Side-chain replacements in a nanobody against bacterial GDP-mannose pyrophosphatase

The surface that the binder covered on bacterial GDP-mannose pyrophosphatase consisted mainly of β-strands, bordered by loops and a stretch of helix. It combined hydrophobic side chains with charged groups and exposed backbone. The binder was a nanobody of 115 residues.

Target sequence: MSDKKEIFRGRVFSVGIEEHRMPDGRLSHFEIVRHPGAAAVLPLLKDDRIILIRQYRPSIDGMILEIPAGRLEEGETPEQCARREIEEEIGCRVERLSPLGNFYTAVGFSDIYLHLFAAEVTEEGEQALEEDEFIEVLRLPLQEALALLERGEITDAKTVMALLLHTHHCGNG

Starting binder sequence: QLQLVESGGGLVQAGGSMRLSCAASRNIIGQEVGWHRQAPGKQRELVAKIWLSFADYADSVKGRFTISRDNTKNTVYLQMNSLKVEDTAVYYCAAANYRENSFYWGQGTQVTVSS

Backbone model:
């Protein structure tokens, strides 16, 4: 049983110093960010178009191109989270949800676990942004998004992963 | 803080071309960057803006001016073709300052188009 000293608890994550027994039996201390997990979704429209969002991120004081994403809420499955985030952030309904994979995104200091999906969507829902969300919806051909990625203009890792994994899955059939 | 330095201005004949550069002191990939201009006795006006590869232009310059960026050099360019006397102005580079709901401004570079 590891010993944990929580230093900070925010709305989304907590930070602590944790004592862990290592495989050789010795005790070590680590600064760890604990996170409830997240879902992110590549929204697919007809005619090989996708949806990305342009979102302000305080951590970089800038606008970044992303797929819709959010943290899991208490009692929520990743699939439920994916459907909710699509409706809230881009005002769409999910017709079909397909998993792309699950990933630790910052395993050196955090247990954040990302559930990644592609979703066939219809534009029949309504956006419901939080007060602190600044999101612009962009609709573009998949090939144009891949060109942005190749030019290094997509710098959000989950968005890169979703585009590449989706393309790989379609290529494999 | 972000510093912007414009260069490339000068005197050019009507119908000519000129390229302006705006060098940033740090990575600006997350910033929307615009070129604005101010002619004598007039208000400063947006000429072109760019975020990533997405560009927008004022109607008065569409088809003649091209904004572009090189993120490896932290630089934004304005290629101005088919220049007219009415393009004469001081041209300023501006980058979005989202935290302050404002802009970082360069010092400006003079463009003079003679007939």
């Amino acid at each position: 049983m590891s010993d944990k000293k929580e230093i900070f608890r925010g709305r989304v994550f907590s930070v602590g110093i944790e004592e862990h027994r290592m495989p050789d039996g010795r005790l070590s201390h680590f600064e760890i960010v604990r996170h409830p997990g997240a879902a992110a979704v590549l929204p697919l429209l007809k005619d090989d178009r996708i949806i990305l969002i342009r979102q302000y991120r305080p951590s970089i004081d800038g606008m970044i191109l992303e797929i819709p994403a959010g943290r899991l809420e208490e009692g929520e499955t990743p699939e439920q989270c994916a459907r909710r985030e699509i409706e809230e952030e881009i005002g769409c309904r999910v017709e079909r949800l397909s998993p792309l994979g699950n990933f630790y995104t910052a395993v050196g200091f955090s247990d954040i676990y990302l559930h990644l999906f592609a979703a066939e969507v219809t534009e029949e829902g309504e956006q419901a942004l939080e007060e602190d969300e600044f999101i612009e919806v962009l609709r573009l051909p998949l090939q144009e998004a891949l060109a942005l990625l190749e030019r290094g203009e997509i710098t959000d890792a989950k968005t890169v992963m979703a585009l590449l994994l989706h393309t790989h899955h379609c290529g494999n059939g | 803080q972000l510093q912007l330095v414009e260069s490339g201005g000068g005197l050019v004949q009507a119908g000519g071309s000129m390229r302006l550069s705006c060098a940033a002191s740090r990575n600006i990939i997350g910033q929307e960057v615009g070129w604005h201009r101010q002619a004598p006795g007039k208000q400063r006006e947006l000429v072109a803006k760019i975020w990533l590869s997405f560009a927008d232009y004022a109607d008065s310059v569409k088809g003649r001016f091209t904004i572009s960026r090189d993120n490896t050099k932290n630089t934004v360019y304005l290629q101005m073709n088919s220049l007219k006397v009415e393009d004469t102005a001081v041209y300023y580079c501006a980058a979005a300052n989202y935290r302050e709901n404002s802009f970082y401004w360069g010092q400006g570079t003079q463009v003079t188009v003679s007939s």

Residues were numbered sequentially along each chain, not by an antibody scheme. In the starting model, binder Gly30 and Glu32 in CDR1 engaged target Met63 and Arg54, respectively. Binder Trp51 and Leu52 in CDR2 lay against target Leu65, while CDR3 reached target Tyr56 and Asp61. Each candidate was made from the best design so far, the incumbent, and compared with it. All structures, and every gain, loss or neutral effect, were computational estimates rather than measurements.

1. Gly30Pro, Tyr98Arg and Arg99Tyr together made the binder far inferior to the incumbent in predicted binding. Binder Gly30 had formed a backbone hydrogen bond with target Met63, Tyr98 had rested on target Tyr56, Gly62 and Met63, and Arg99 had made a salt bridge with target Asp61. The candidate could not be placed reliably. Proline lacks a backbone NH and tyrosine cannot supply arginine's charge, but no replacement could be blamed individually.

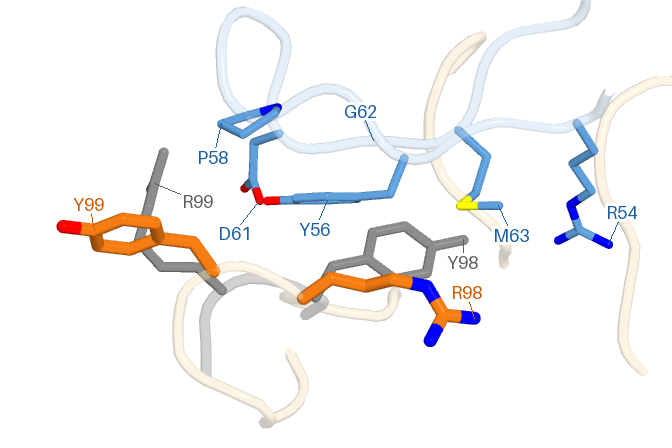
Tyr98Arg and Arg99Tyr near target Tyr56, Asp61 and Met63, with old side chains in gray, new ones in orange and target residues in blue. Here and below, any dashes link polar atoms that lie close in one sampled model; some don't hold up in repeat predictions, and the text doesn't count them.

2. The binder was modified through Gly30Tyr and Arg99Asn, and its predicted affinity held about steady. Tyr30 kept the backbone bond, lay against target Ile60, Gly62 and Ile64, and hydrogen-bonded to target Thr155. Asn99 gave up the salt bridge and only grazed target Tyr56 and Asp61. Gain and loss may have cancelled, or both may have been small. The incumbent stayed.

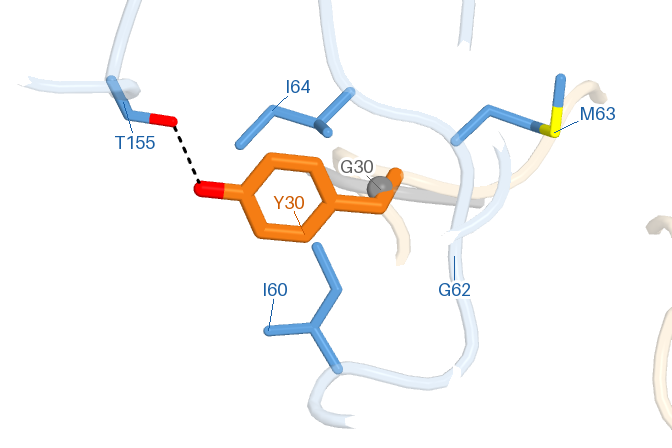
Gly30Tyr beside target Ile60, Gly62, Met63, Ile64 and Thr155.

3. Following Gly30Asn, the modelled complex showed improved binding. Asparagine preserved the backbone bond to target Met63 and added packing against target Ile60 and Gly62, while binder Trp51 gained contact with target Leu138. A compact side chain probably filled space that glycine had left empty. The replacement was carried forward.

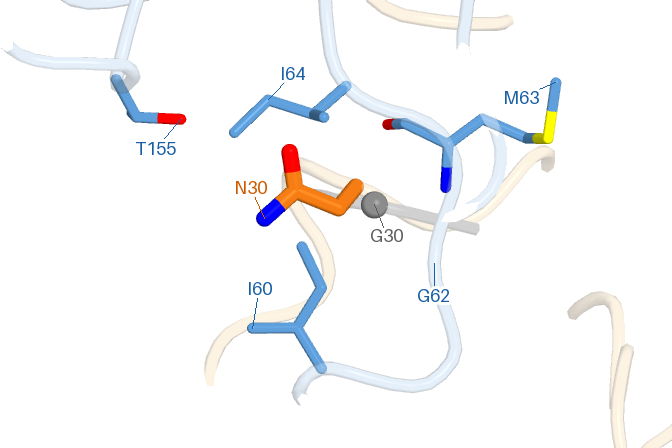
Gly30Asn beside target Ile60, Gly62 and Met63.

4. Under Glu32Asp, Phe54Trp and Arg99Asn, predicted binding was better, and all three were kept. Asp32 retained the salt bridge to target Arg54. Where binder Phe54 had touched target Leu148, the larger indole also covered target Leu65, Leu138 and Leu140, plausibly burying more hydrophobic surface. Asn99 kept a backbone hydrogen bond to target Asp61 without the salt bridge or packing, and binder Asn30 lost contact with target Gly62. This candidate did not separate the contributions.

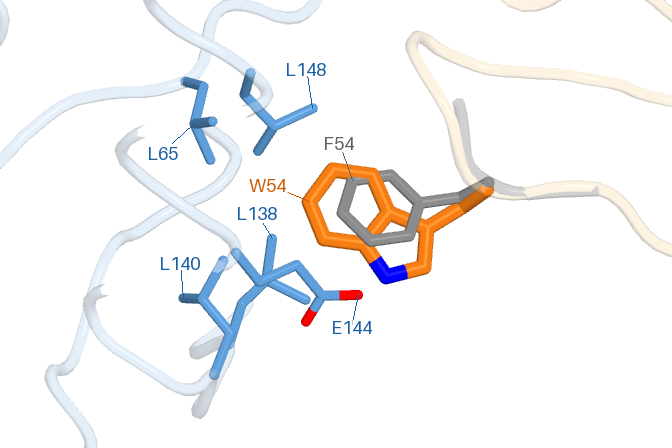
Phe54Trp among target Leu65, Leu138, Leu140 and Leu148.

5. Computed binding with Glu100Leu held about level. Neither side chain made lasting contact with the target, which probably explained why exchanging a charge for a hydrophobic group mattered little in this part of CDR3. Binder Tyr98 gained a backbone hydrogen bond to target Asp61, but the replacement was not retained.

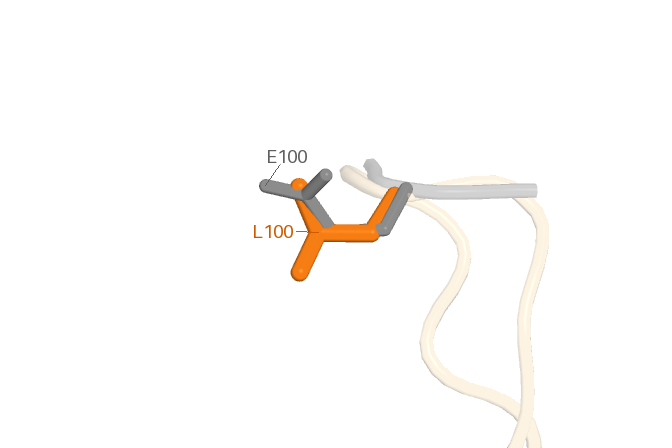
Glu100Leu, with no target residue near enough to be drawn.

6. The Asp32Glu candidate was predicted to bind more loosely than the incumbent and was set aside. Both acids formed a salt bridge with target Arg54, so the contacts did not explain the difference. The shorter aspartate may have held its carboxylate in place with less loss of conformational freedom.

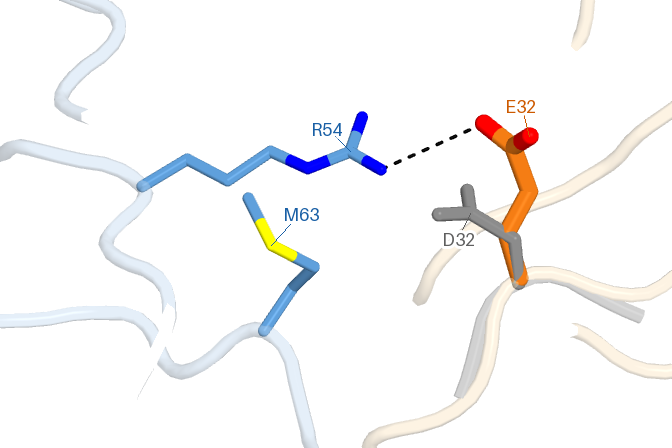
Asp32Glu beside target Arg54 and Met63.

7. In terms of predicted binding, Asp32Gln and Leu52Tyr left the binder far inferior to the incumbent. Neutral Gln32 reduced the salt bridge with target Arg54 to a hydrogen bond. Tyr52 stayed against target Leu65 and bonded to its backbone, but lost leucine's packing on target Glu153, which also lost a hydrogen bond from binder Ser53 and gained one from Asn71. Lost charge pairing, added bulk or both could have been responsible.

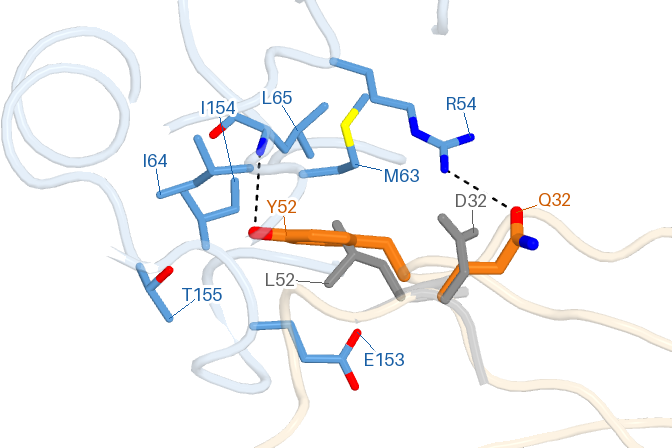
Leu52Tyr and Asp32Gln near target Arg54, Leu65 and Glu153.

8. When the binder was modified through Ile29Tyr and Asn30Phe, its computed affinity fell sharply. Ile29 had packed against target Glu153 and Thr155, whereas Tyr29 merely brushed target Gly152 and Glu153. Phe30 packed along target Ile60 and Gly62 to Ile64, but could not reproduce the hydrogen bond that the incumbent's Asn30 made to target Thr155. Binder Gln31, Trp51 and Tyr98 also lost contacts, suggesting that the rings disturbed the wider fit.

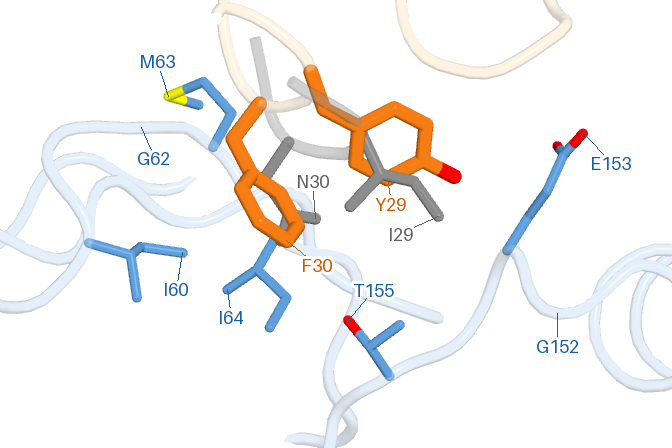
Asn30Phe and Ile29Tyr near target Ile60, Ile64, Glu153 and Thr155.

9. Following Asn97Ser and Tyr98Phe, the modelled complex showed impaired binding. Ser97 hydrogen-bonded to target Asp61, which Asn97 had scarcely reached. Phe98 remained on target Tyr56 and Met63 and made a backbone bond to Asp61, but no longer packed against target Asp61 or Gly62. The tyrosine hydroxyl may have suited this polar edge, although its removal was not tested alone.

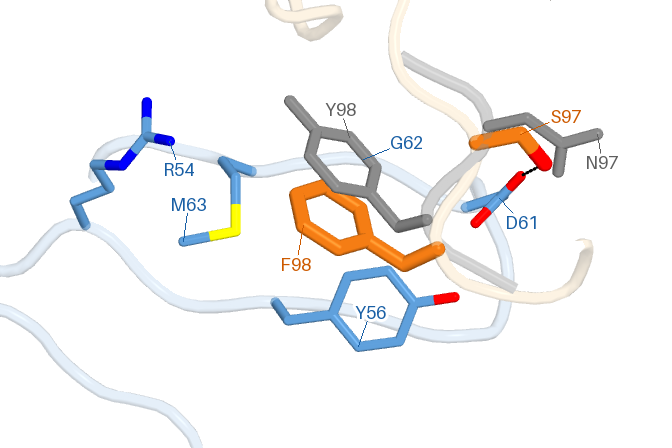
Tyr98Phe and Asn97Ser near target Tyr56, Asp61, Gly62 and Met63.

10. Under Asn30Met, Asp32Lys and Trp51Tyr, predicted binding was much worse, and no dependable arrangement of the complex emerged. Methionine removed the amide beside target Thr155, and lysine put a positive charge where an acid had paired with target Arg54. Tyrosine replaced an indole that had spanned target Arg54, Met63, Ile64, Leu65 and Leu138 and bonded to the Met63 backbone. Any of these changes might have been damaging.

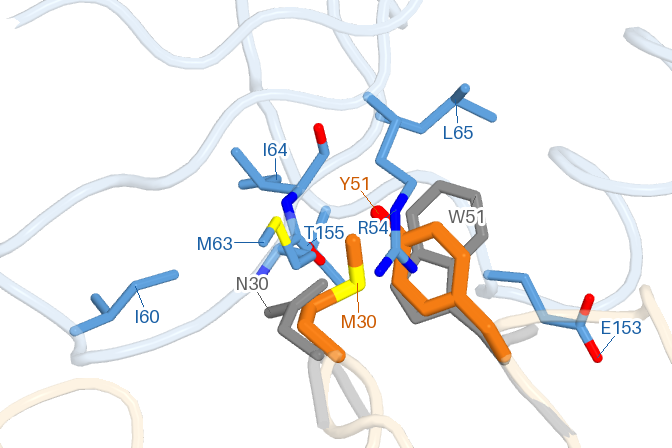
Asn30Met and Trp51Tyr, laid onto the earlier design's pose, near target Arg54, Met63, Leu65 and Thr155.

11. Expected binding with Gln31Val, Trp51Leu and Asn97Glu worsened greatly. The candidate's position was too uncertain to assign new contacts. Valine lacked the amide with which Gln31 could bond to the backbone of target Asp61, leucine offered less surface than Trp51, and Glu97 may have been repelled by target Asp61. These possibilities could not be distinguished.

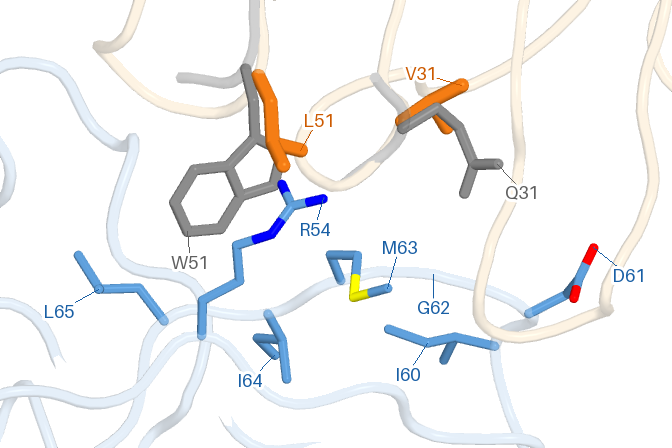
Trp51Leu and Gln31Val, laid onto the earlier design's pose, near target Arg54, Asp61, Met63 and Leu65.

12. With Leu52Arg, the binder was predicted to be looser than the incumbent. Arginine kept contact with target Glu153 and bonded to its backbone, but formed no salt bridge and left target Leu65. Binder Ile29 lost its packing on target Glu153, and Gln31 and Trp51 lost hydrogen bonds to the target backbone. Hydrophobic contact here appeared more useful than a positive charge near the acid.

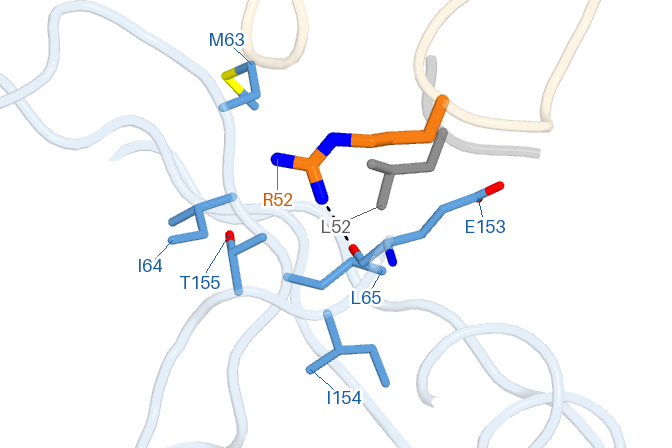
Leu52Arg near target Leu65, Glu153 and Thr155.

13. Leu52Ile and Asn97Arg made the binder superior to the incumbent in predicted binding, and both were carried forward. Ile52 kept leucine's contacts with target Leu65 and Glu153 and added target Leu148, while Arg97, like asparagine, hardly met target Asp61. Binder Ser53 lost its hydrogen bonds to target Arg151 and Glu153, but framework Asn71 bonded to the latter, and binder Tyr98 and Asn99 engaged target Asp61 more fully. A better hydrophobic fit by isoleucine was plausible, though not isolated.

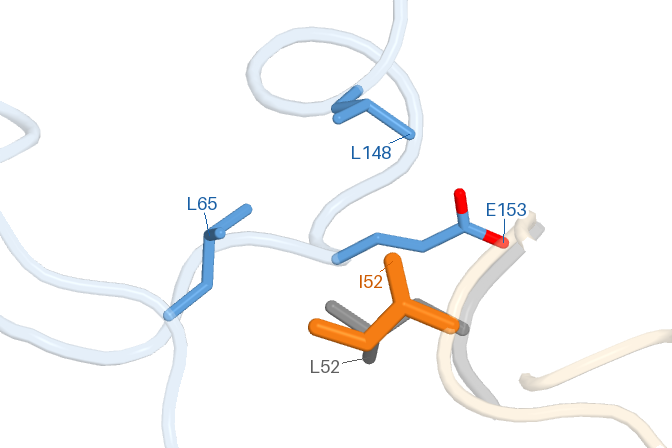
Leu52Ile among target Leu65, Leu148 and Glu153.

14. The binder was altered through Ile29Val and Asn30Tyr, and its predicted affinity fell. Val29 preserved the contact with target Glu153. Tyr30 kept hydrogen bonds to target Met63 and Thr155 and added others to the backbone of target Glu153 and Thr155, but its packing shifted from target Ile60 to Met63. Additional hydrogen bonds thus did not ensure a better candidate, and the contacts gave no clear cause.

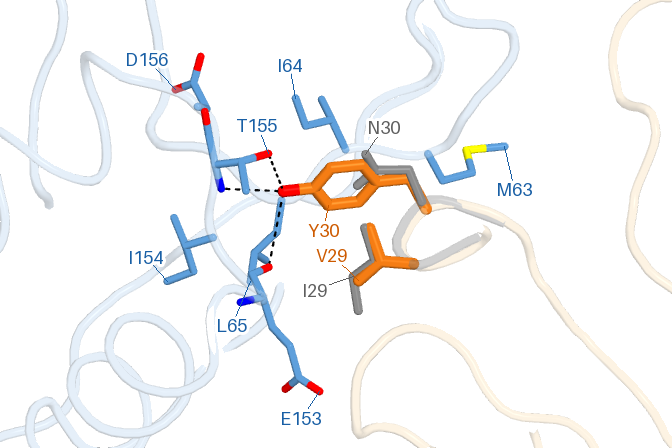
Asn30Tyr and Ile29Val near target Met63, Ile64, Glu153 and Thr155.

15. Following Asn30Leu and Ile52Val, the complex showed severely impaired binding in the prediction, with no trustworthy pose. Leucine resembled asparagine in size but could not offer a side-chain hydrogen bond to target Thr155. Valine shortened the side chain that had reached target Leu65, Leu148 and Glu153. Either polarity at binder position 30 or reach at position 52 may have mattered.

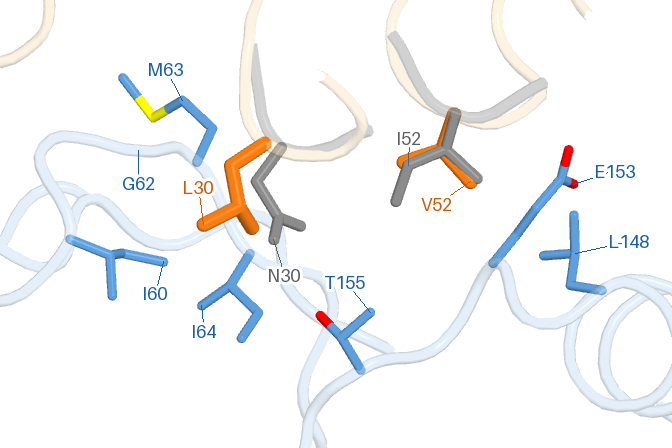
Asn30Leu and Ile52Val, laid onto the earlier design's pose, near target Ile60, Leu148, Glu153 and Thr155.

16. Under Ile29Arg, Asp32Ala and Asn99Tyr, computed binding was far worse. Arg29 moved from target Glu153 to Thr155 and the Gly152 backbone. Ala32 lost the salt bridge to target Arg54 and made no stable contact, while Tyr99 kept only the backbone bond to target Asp61. Binder Asn30 also lost its hold on target Ile64 and Thr155. The missing acid was one likely contributor among several.

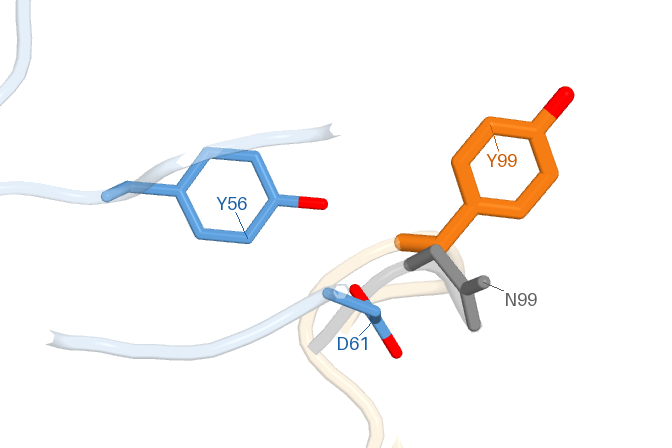
Asn99Tyr beside target Tyr56 and Asp61.

17. Predicted binding with Trp51Phe and Ile52Leu worsened. Phe51 still met target Arg54 and Met63 but lost target Ile64, Leu65 and Leu138 and, lacking the indole NH, the bond to the Met63 backbone. Leu52 no longer reached target Leu148. New hydrogen bonds from binder Asn30, Ser53 and Trp54 apparently did not make up for the reduced hydrophobic coverage.

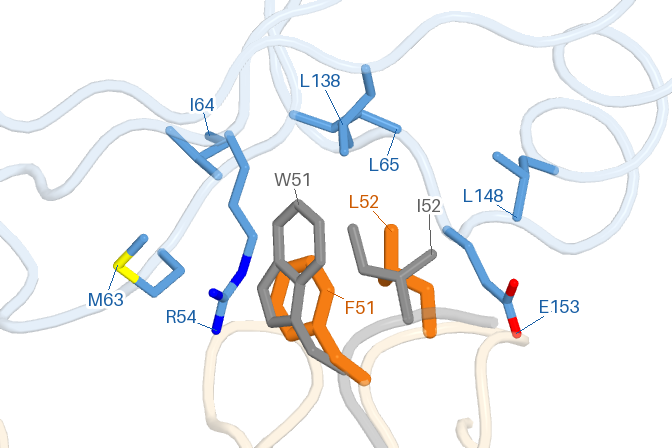
Trp51Phe and Ile52Leu near target Arg54, Met63, Leu65, Leu138 and Leu148.

18. Asp32Glu, made on the incumbent carrying Ile52 and Arg97, gave a binder expected to be looser. The salt bridge to target Arg54 again persisted, leaving the cause unresolved. The agreement with candidate 6 suggested that side-chain length mattered here as well as charge.

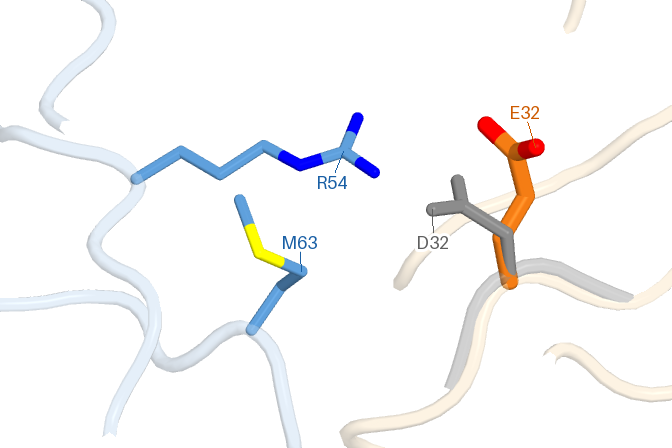
Asp32Glu next to target Arg54 and Met63.

Candidate 13 was the best design overall, with a confidently modelled interface and far better predicted binding than the starting nanobody. It carried Gly30Asn, Glu32Asp, Leu52Ile, Phe54Trp, Asn97Arg and Arg99Asn.

Final binder sequence: QLQLVESGGGLVQAGGSMRLSCAASRNIINQDVGWHRQAPGKQRELVAKIWISWADYADSVKGRFTISRDNTKNTVYLQMNSLKVEDTAVYYCAAARYNENSFYWGQGTQVTVSS

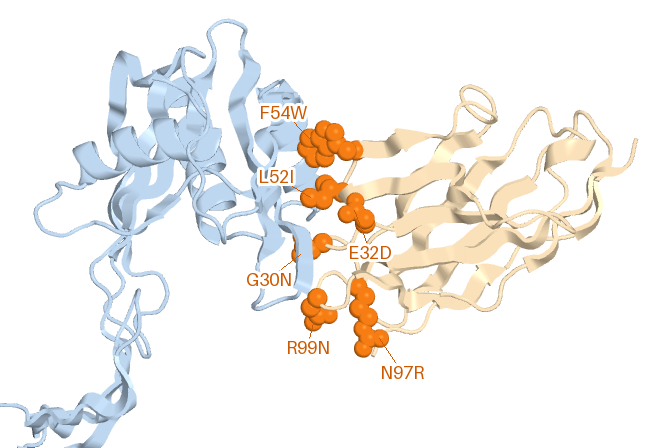
The final complex, with the target in pale blue, the binder in pale orange and side chains that differ from the start as orange spheres.

The predictions favored compact polar residues at binder positions 30 and 32, and both preferences were supported by single replacements. Asn30 paired with the backbone of target Met63, packed against target Ile60 and Ile64, and bonded to target Thr155. Asp32 supplied a short acid opposite target Arg54.

In CDR2, they favored broad hydrophobic coverage: Trp51 over target Met63 to Leu65, Ile52 against target Leu65, Leu148 and Glu153, and Trp54 across the target's leucine patch. Binder Gln31, Tyr98 and Asn99 held the edge around target Asp61, where a salt bridge appeared dispensable, and Ile29 rested on target Glu153. These preferences were less certain because they came mostly from combined replacements.

The predictions argued against lengthening the acid at binder position 32 or placing arginine at 52, and showed no benefit from leucine at 100. On the evidence of combined replacements, they also disfavored neutralizing or reversing the charge at 32, shrinking Trp51, replacing Tyr98, and exchanging Asn30 for a hydrophobic or aromatic side chain.